Student: The target is a bacterial VapC family toxin from a type II toxin-antitoxin system: MRLLLDTNVLLWTLAGSPRIDSVRELILSEESEIFVSTASWWEIAIKASIGKLDADVKTLRIAANDSGFFDLPVLGVHTETLSNLPLLHRDPFDRLIVAQAITEPMRLLTSDAALGAYSALVHRI

The starting binder is this nanobody: QLQLVESGGGLVQAGGSMRLSCAASRNLFLYTMGWHRQAPGKQRELVAKITHRGTDYADSVKGRFTISRDNTKNTVYLQMNSLKVEDTAVYYCAAYSIKAKKEYWGQGTQVTVSS

Predicted starting complex, target first:
Amino acid sequence: MRLLLDTNVLLWTLAGSPRIDSVRELILSEESEIFVSTASWWEIAIKASIGKLDADVKTLRIAANDSGFFDLPVLGVHTETLSNLPLLHRDPFDRLIVAQAITEPMRLLTSDAALGAYSALVHRI
Amino acid sequence: QLQLVESGGGLVQAGGSMRLSCAASRNLFLYTMGWHRQAPGKQRELVAKITHRGTDYADSVKGRFTISRDNTKNTVYLQMNSLKVEDTAVYYCAAYSIKAKKEYWGQGTQVTVSS
């Protein structure tokens, strides 16, 4: 099973936050593969550069790689899917990540209830 | 890269107690943690392991040793009670990542049990 983490779930997973406890077994399963979008790394970099997040992207990418997470680059086909999404949510990073999940397909783990309206692939935690 | 540093070893009399600590360089959520030991001239053996589902122990230490973890401190402990001379070994902290299928090892700490 291929799991795509949104930006918050990625950060919580790397930090061992109790906020991911409901999906602990799913994440730790030997049958699951964990993916992280380049859009999430981009979002983290922007927020860190403007002081909205105390994080170092290089350190986090090393931790994700050491943890066995796979990078999911943003591809042109993902943007084709994005262009067809209804305007239900305004966060450009979240909308792109949802489009990637639909395109691949992957199950998207998120805490954001609004994203569930886009696809049955969205797994709200 | 994940780094593991053991501490708490030393000299102790038979029947005594000792607590080993293993400090990790980051959160251990994605890892199975364990303690191994290697006595002179012997192969390294698993002593105890801890997962999100529970703990498991070598028969030779059951009832005497307890593994635990403190996720807020990124630390794993081995409480060793009723120590015997045969418990003398270098004790190693180990981490196994299921996702990366990779093992990480500390440098070890000596435990010496004198009669």

Where do they meet?

Tutor: On a largely helical surface, where the target's nonpolar Ile20, Ile27, Leu28 and Phe69 lie alongside acidic Glu25, Glu30 and Asp66. Numbering is sequential along each chain, with no antibody scheme. All structures and binding effects here are computed, so none should be taken as an experimental result.

Student: What happens with the binder swap K99V?

Tutor: It is computed to be strongly unfavorable. Lys99, in CDR3, hydrogen-bonds to the target's Ser32 and to the backbone of Ile27, Ser29 and Ser32, and rests against Gly68. With valine, no reliable binding pose emerges, perhaps because its short side chain cannot donate those bonds.

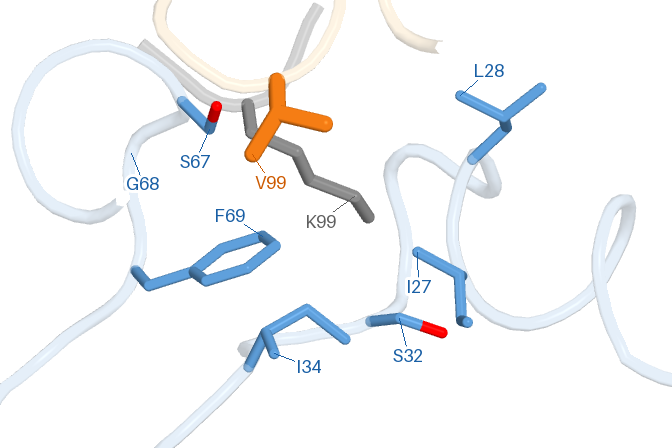
K99V near target Ile27, Ser32 and Gly68, with the old side chain gray, the new one orange and target residues blue. Dashes in these pictures mark polar contacts in a single prediction; the text follows the consensus of the predictions, so the two can differ.

Student: What about R53Y with S97A?

Tutor: This mutant is computed to be favorable and becomes the best design so far. In CDR2, Tyr53 only grazes target Glu25, where arginine made a salt bridge. In CDR3, Ala97 stays marginal, as serine was. Elsewhere, binder Leu2 and Ala100 gain backbone hydrogen bonds to target Asp66 and Ser67 respectively, and binder Phe29 reaches target Ile27, although binder His52 leaves target Arg24. The loops may settle better, but neither swap can be credited alone.

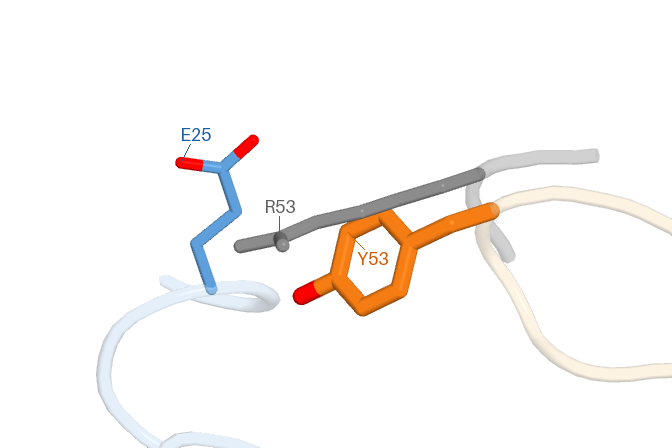
R53Y beside target Glu25.

Student: And Y31S with Y104K?

Tutor: The pair is computed to be strongly unfavorable. Tyr31 in CDR1 only brushes target Asp66 and Ser67, while Tyr104 in CDR3 lies against Asp66 and hydrogen-bonds to its backbone. The mutant cannot be placed with confidence, suggesting that at least one ring supports this edge of the interface.

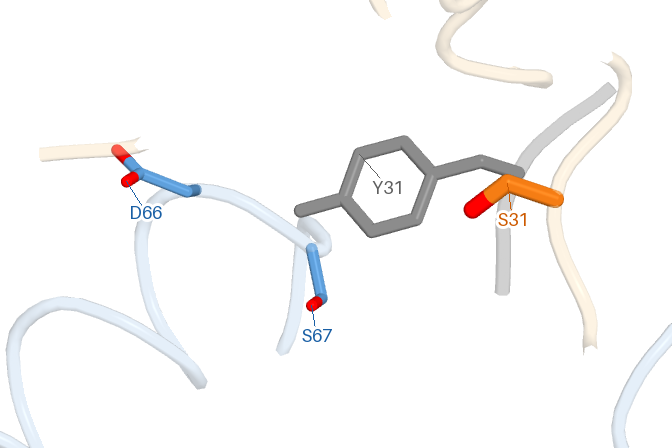
Y31S near target Asp66 and Ser67, with the mutant laid onto the earlier design's pose.

Student: How do N27P and F29L fare?

Tutor: Together they are computed to be unfavorable. Both sit in CDR1, where Pro27 keeps asparagine's contact with target Ala15. Phe29 spans target Thr13, Gly16, Ile20, Arg24, Ile27 and Leu28, whereas leucine retains only Gly16, Ile20 and Arg24. Binder Leu2 and Tyr104 also lose their hold on target Asp66. Reduced coverage, proline's backbone restraint or both could be responsible.

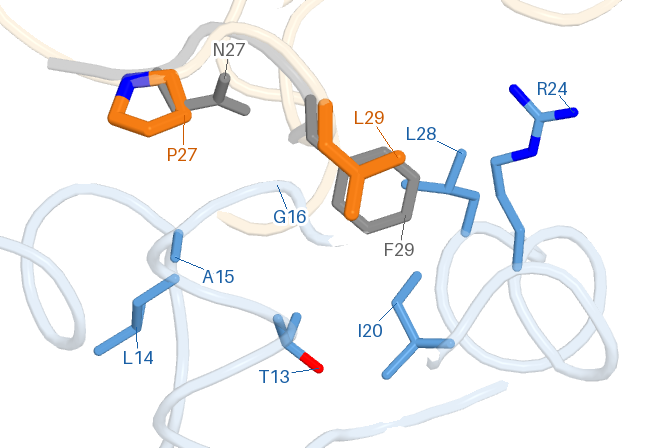
F29L and N27P near target Thr13, Ala15, Ile20 and Arg24.

Student: What do Y53K and K99M do?

Tutor: Their effect is computed to be strongly unfavorable. Lys53, like tyrosine, hardly meets target Glu25. Met99 lies against target Ile34 and Phe69 but gives up lysine's hydrogen bonds. The binder also loses Phe29's contact with target Ile27 and Ala100's bond to target Ser67. Taken with valine, this suggests that a purely nonpolar side chain serves position 99 poorly.

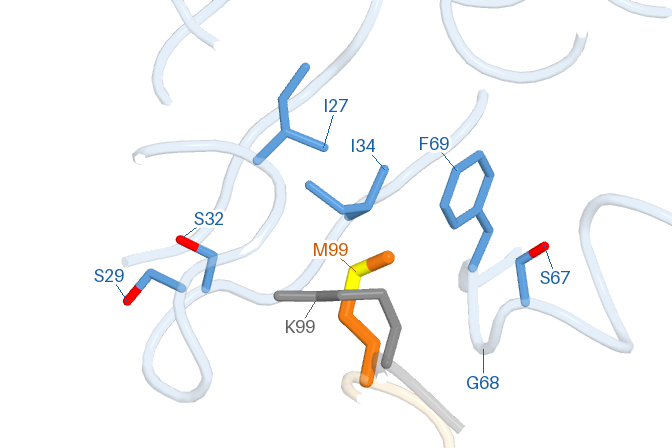
K99M among target Ile27, Ser32, Ile34 and Phe69.

Student: And L30R alone?

Tutor: It is computed to be highly unfavorable. Leu30 in CDR1 nestles against target Thr13, Ser67 and Phe69, and arginine leaves no dependable pose. A long, charged side chain probably fits badly in this partly nonpolar spot, where it would have to shed water.

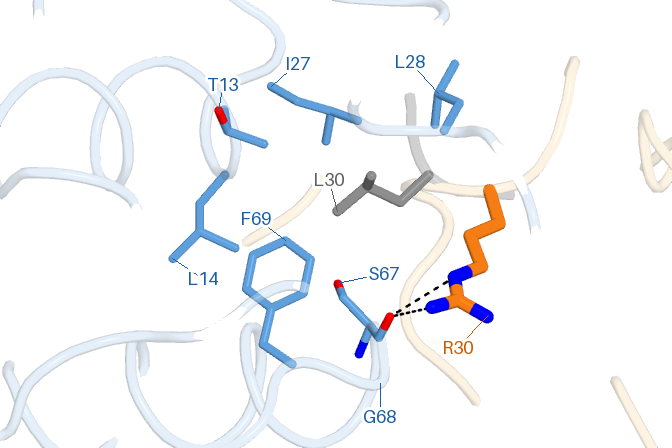
L30R near target Thr13, Ser67 and Phe69.

Student: How about N27D with Y31R?

Tutor: That combination is computed to be strongly unfavorable. Local contacts change little: Asp27 still meets target Ala15, and Arg31 skims Asp66 and Ser67 as tyrosine does. Elsewhere, binder Leu30 leaves target Thr13, and binder Ala100 and Tyr104 lose their hydrogen bonds to the target backbone. The harm may therefore be indirect, through loop positioning.

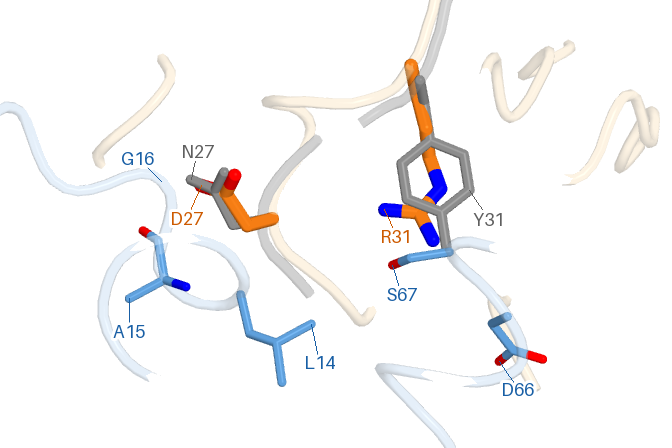
N27D and Y31R with target Ala15, Asp66 and Ser67.

Student: What comes of Y53M with A100I?

Tutor: The mutant is computed to be unfavorable. Met53 remains at the fringe of target Glu25. In CDR3, Ile100 leans on target Gly68 but lacks alanine's backbone bond to Ser67, and binder Phe29 loses target Ile27. The branched side chain might hold the backbones apart, though its effect is not isolated.

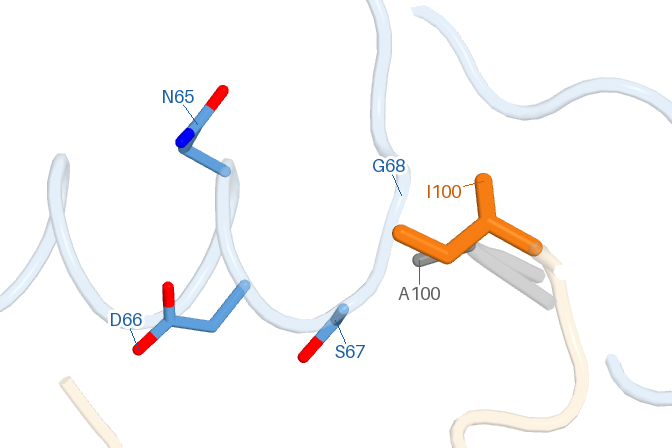
A100I beside target Ser67 and Gly68.

Student: And K99H with K102R?

Tutor: These swaps are computed to be favorable, and both are carried forward. His99 keeps hydrogen bonds to the backbone of target Ile27 and Ser32, drops lysine's others, and fits against Ser32, Ile34 and Gly68. Its ring plausibly combines bonding with packing. Also in CDR3, Arg102 bonds to the backbone of target Asn65, where lysine had no lasting contact. Binder Ile98 gains target Leu28, while Phe29 loses target Ile27. Either swap could supply the benefit.

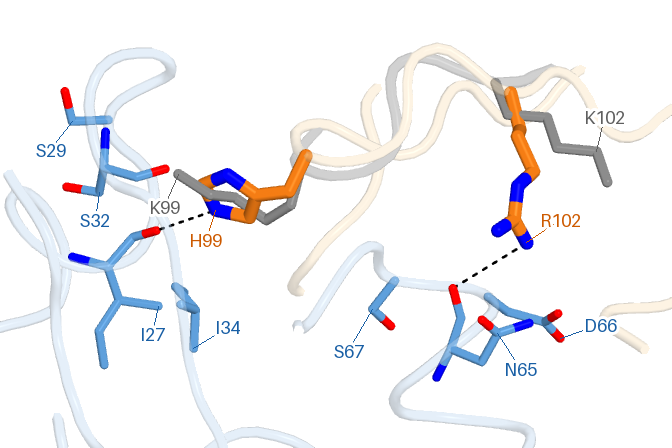
K99H and K102R with target Ile27, Ser32, Ile34 and Asn65.

Student: What about F29Y with H52N?

Tutor: Against the new best design so far, this is computed to be unfavorable. Asn52 in CDR2 preserves histidine's contact with target Leu28. Tyr29 keeps target Gly16, Ile20 and Leu28 but loses Thr13 and Arg24. The added hydroxyl may displace the ring, although Asn52 could contribute too.

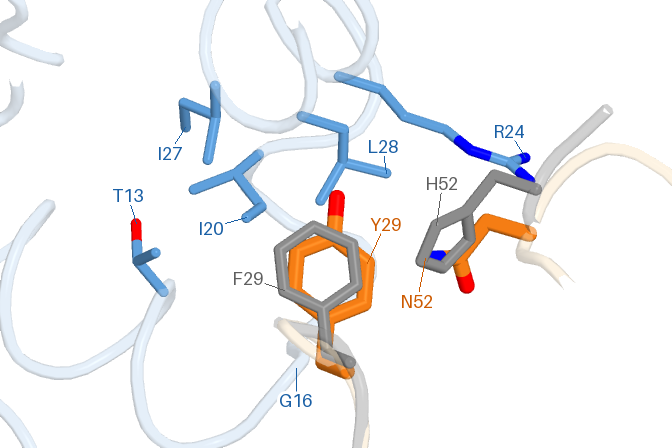
F29Y and H52N near target Thr13, Ile20, Arg24 and Leu28.

Student: How does Y31R with R102S turn out?

Tutor: It is computed to be strongly unfavorable. In the best design so far, Tyr31 hydrogen-bonds to target Ser67, and Arg102 to the backbone of target Asn65. Replacing both yields no trustworthy pose, so losing those bonds is only a possible explanation.

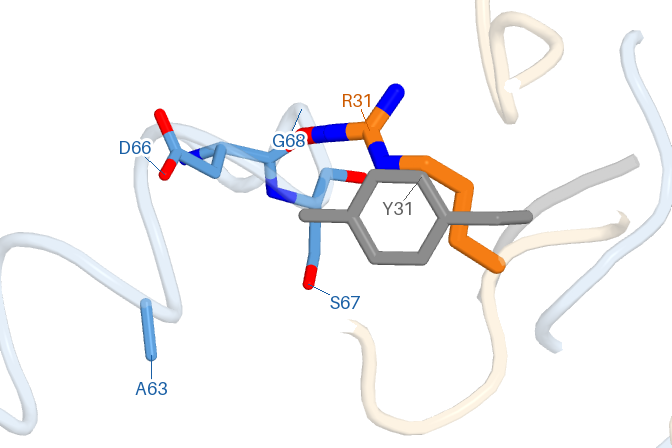
Y31R near target Asp66 and Ser67.

Student: And Y53R with H99K?

Tutor: Restoring these starting residues is computed to be unfavorable. Arg53 recovers the salt bridge to target Glu25, where tyrosine at this stage has no steady contact. Lys99 regains its earlier hydrogen bonds but lacks histidine's packing against target Ser32 and Ile34. Extra polar contacts need not help, perhaps because charged groups give up water to form them.

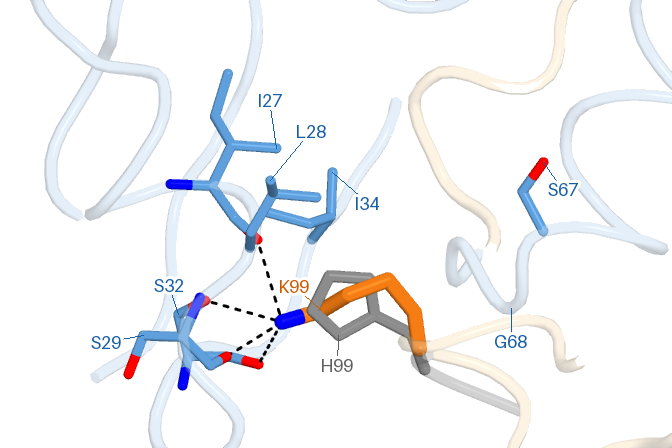
H99K among target Ile27, Ser29, Ser32 and Ile34.

Student: What does E103Y do?

Tutor: This swap is computed to be favorable and joins the best design so far. Neither glutamate nor tyrosine at this CDR3 position touches the target consistently, and binder Arg102 loses its bond to target Asn65, so contacts do not explain the gain. Removing negative charge near an acidic surface is one possibility.

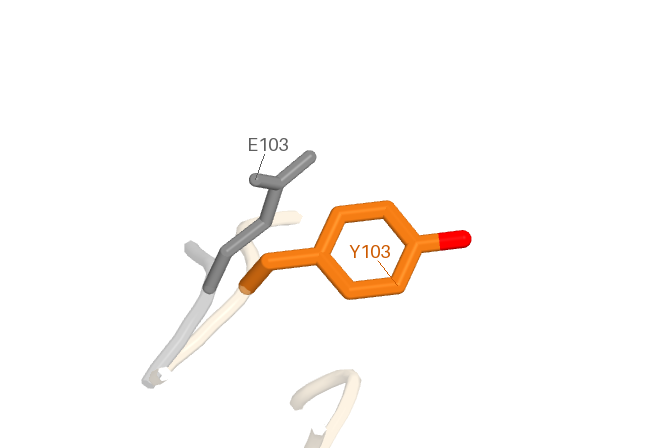
E103Y, with no target residue close enough to be drawn.

Student: And K101R?

Tutor: It is computed to be roughly neutral, so Lys101 stays. Lysine at this CDR3 position just brushes target Glu30, while arginine hydrogen-bonds to that residue's backbone. The charge is unchanged, and the added bond brings no clear predicted benefit.

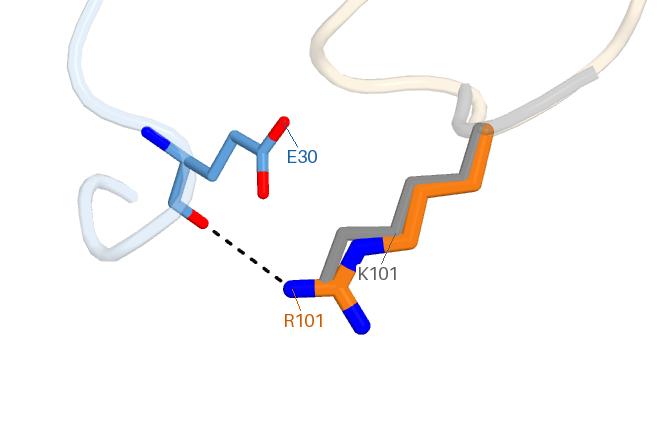
K101R beside target Glu30.

Student: What about F29L with Y31D?

Tutor: The result is computed to be strongly unfavorable. The binder shifts: Leu29 leaves target Gly16, Ile20 and Arg24, sits against Thr13, Leu28 and Phe69, and bonds through its backbone to Ser67. Asp31 loses tyrosine's bond to target Ser67 and only grazes Leu28. New contacts form elsewhere, but binder Leu2 loses its bond to target Asp66, and Arg26 its packing against target Ala63 and Asp66. A smaller anchor and an added acid may both unsettle CDR1.

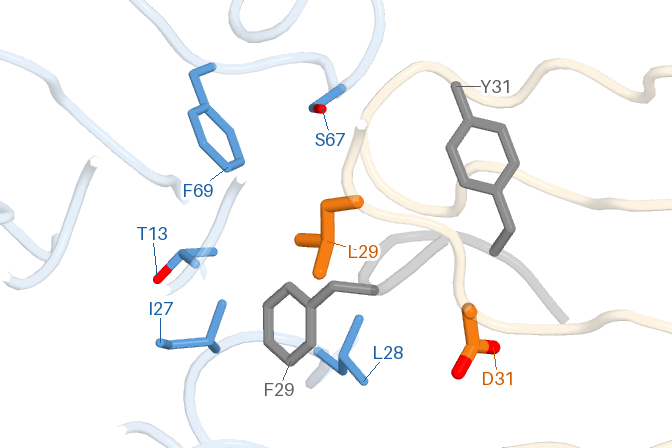
F29L and Y31D near target Thr13, Leu28, Ser67 and Phe69, with the old binder laid onto the new pose.

Student: And F29Y with Y31L?

Tutor: This pair is computed to be highly unfavorable. Tyr29 again misses target Thr13 and Arg24, and Leu31 makes no stable contact in place of the bond to Ser67. Binder Asn27 moves its hydrogen bond from target Ala15 to Leu14, and binder Tyr96 engages target Glu30, but Leu2's bond to target Asp66 and Arg26's contact with target Ala63 disappear. The gains apparently fail to compensate.

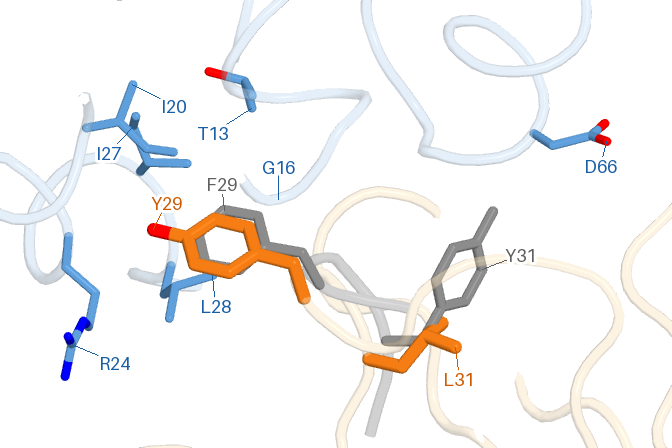
F29Y and Y31L near target Thr13, Ile20, Arg24 and Asp66.

Student: Which design comes out best overall?

Tutor: The one carrying R53Y, S97A, K99H, K102R and E103Y. It is computed to be far more favorable than the start, with a confidently predicted interface: QLQLVESGGGLVQAGGSMRLSCAASRNLFLYTMGWHRQAPGKQRELVAKITHYGTDYADSVKGRFTISRDNTKNTVYLQMNSLKVEDTAVYYCAAYAIHAKRYYWGQGTQVTVSS

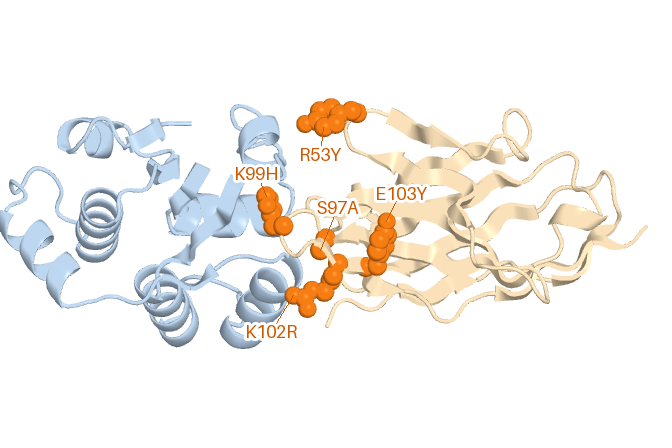
The whole final complex, with the target pale blue, the binder pale orange and side chains that differ from the start as orange spheres.

Student: So what does this target want from a binder?

Tutor: In CDR1, the predictions favor phenylalanine at 29, spread from target Thr13 to Leu28, nonpolar leucine at 30 against target Phe69, and tyrosine at 31, bonded to target Ser67. In CDR3, they favor a hydrogen-bond donor at 99 that reaches the target backbone at Ile27 and Ser32, with histidine adding packing. Small Ala100 pairs with the backbone of target Ser67, while binder Leu2, Arg26 and Tyr104 hold target Asp66. Tyrosine is preferred to glutamate at binder position 103, and a salt bridge from position 53 appears dispensable.

The predictions argue against nonpolar replacements at binder position 99 and arginine at 30. Every mutant replacing binder Phe29 or Tyr31 also fares worse, though always with a second swap, so keeping those rings is a recurring preference whose individual worth remains uncertain.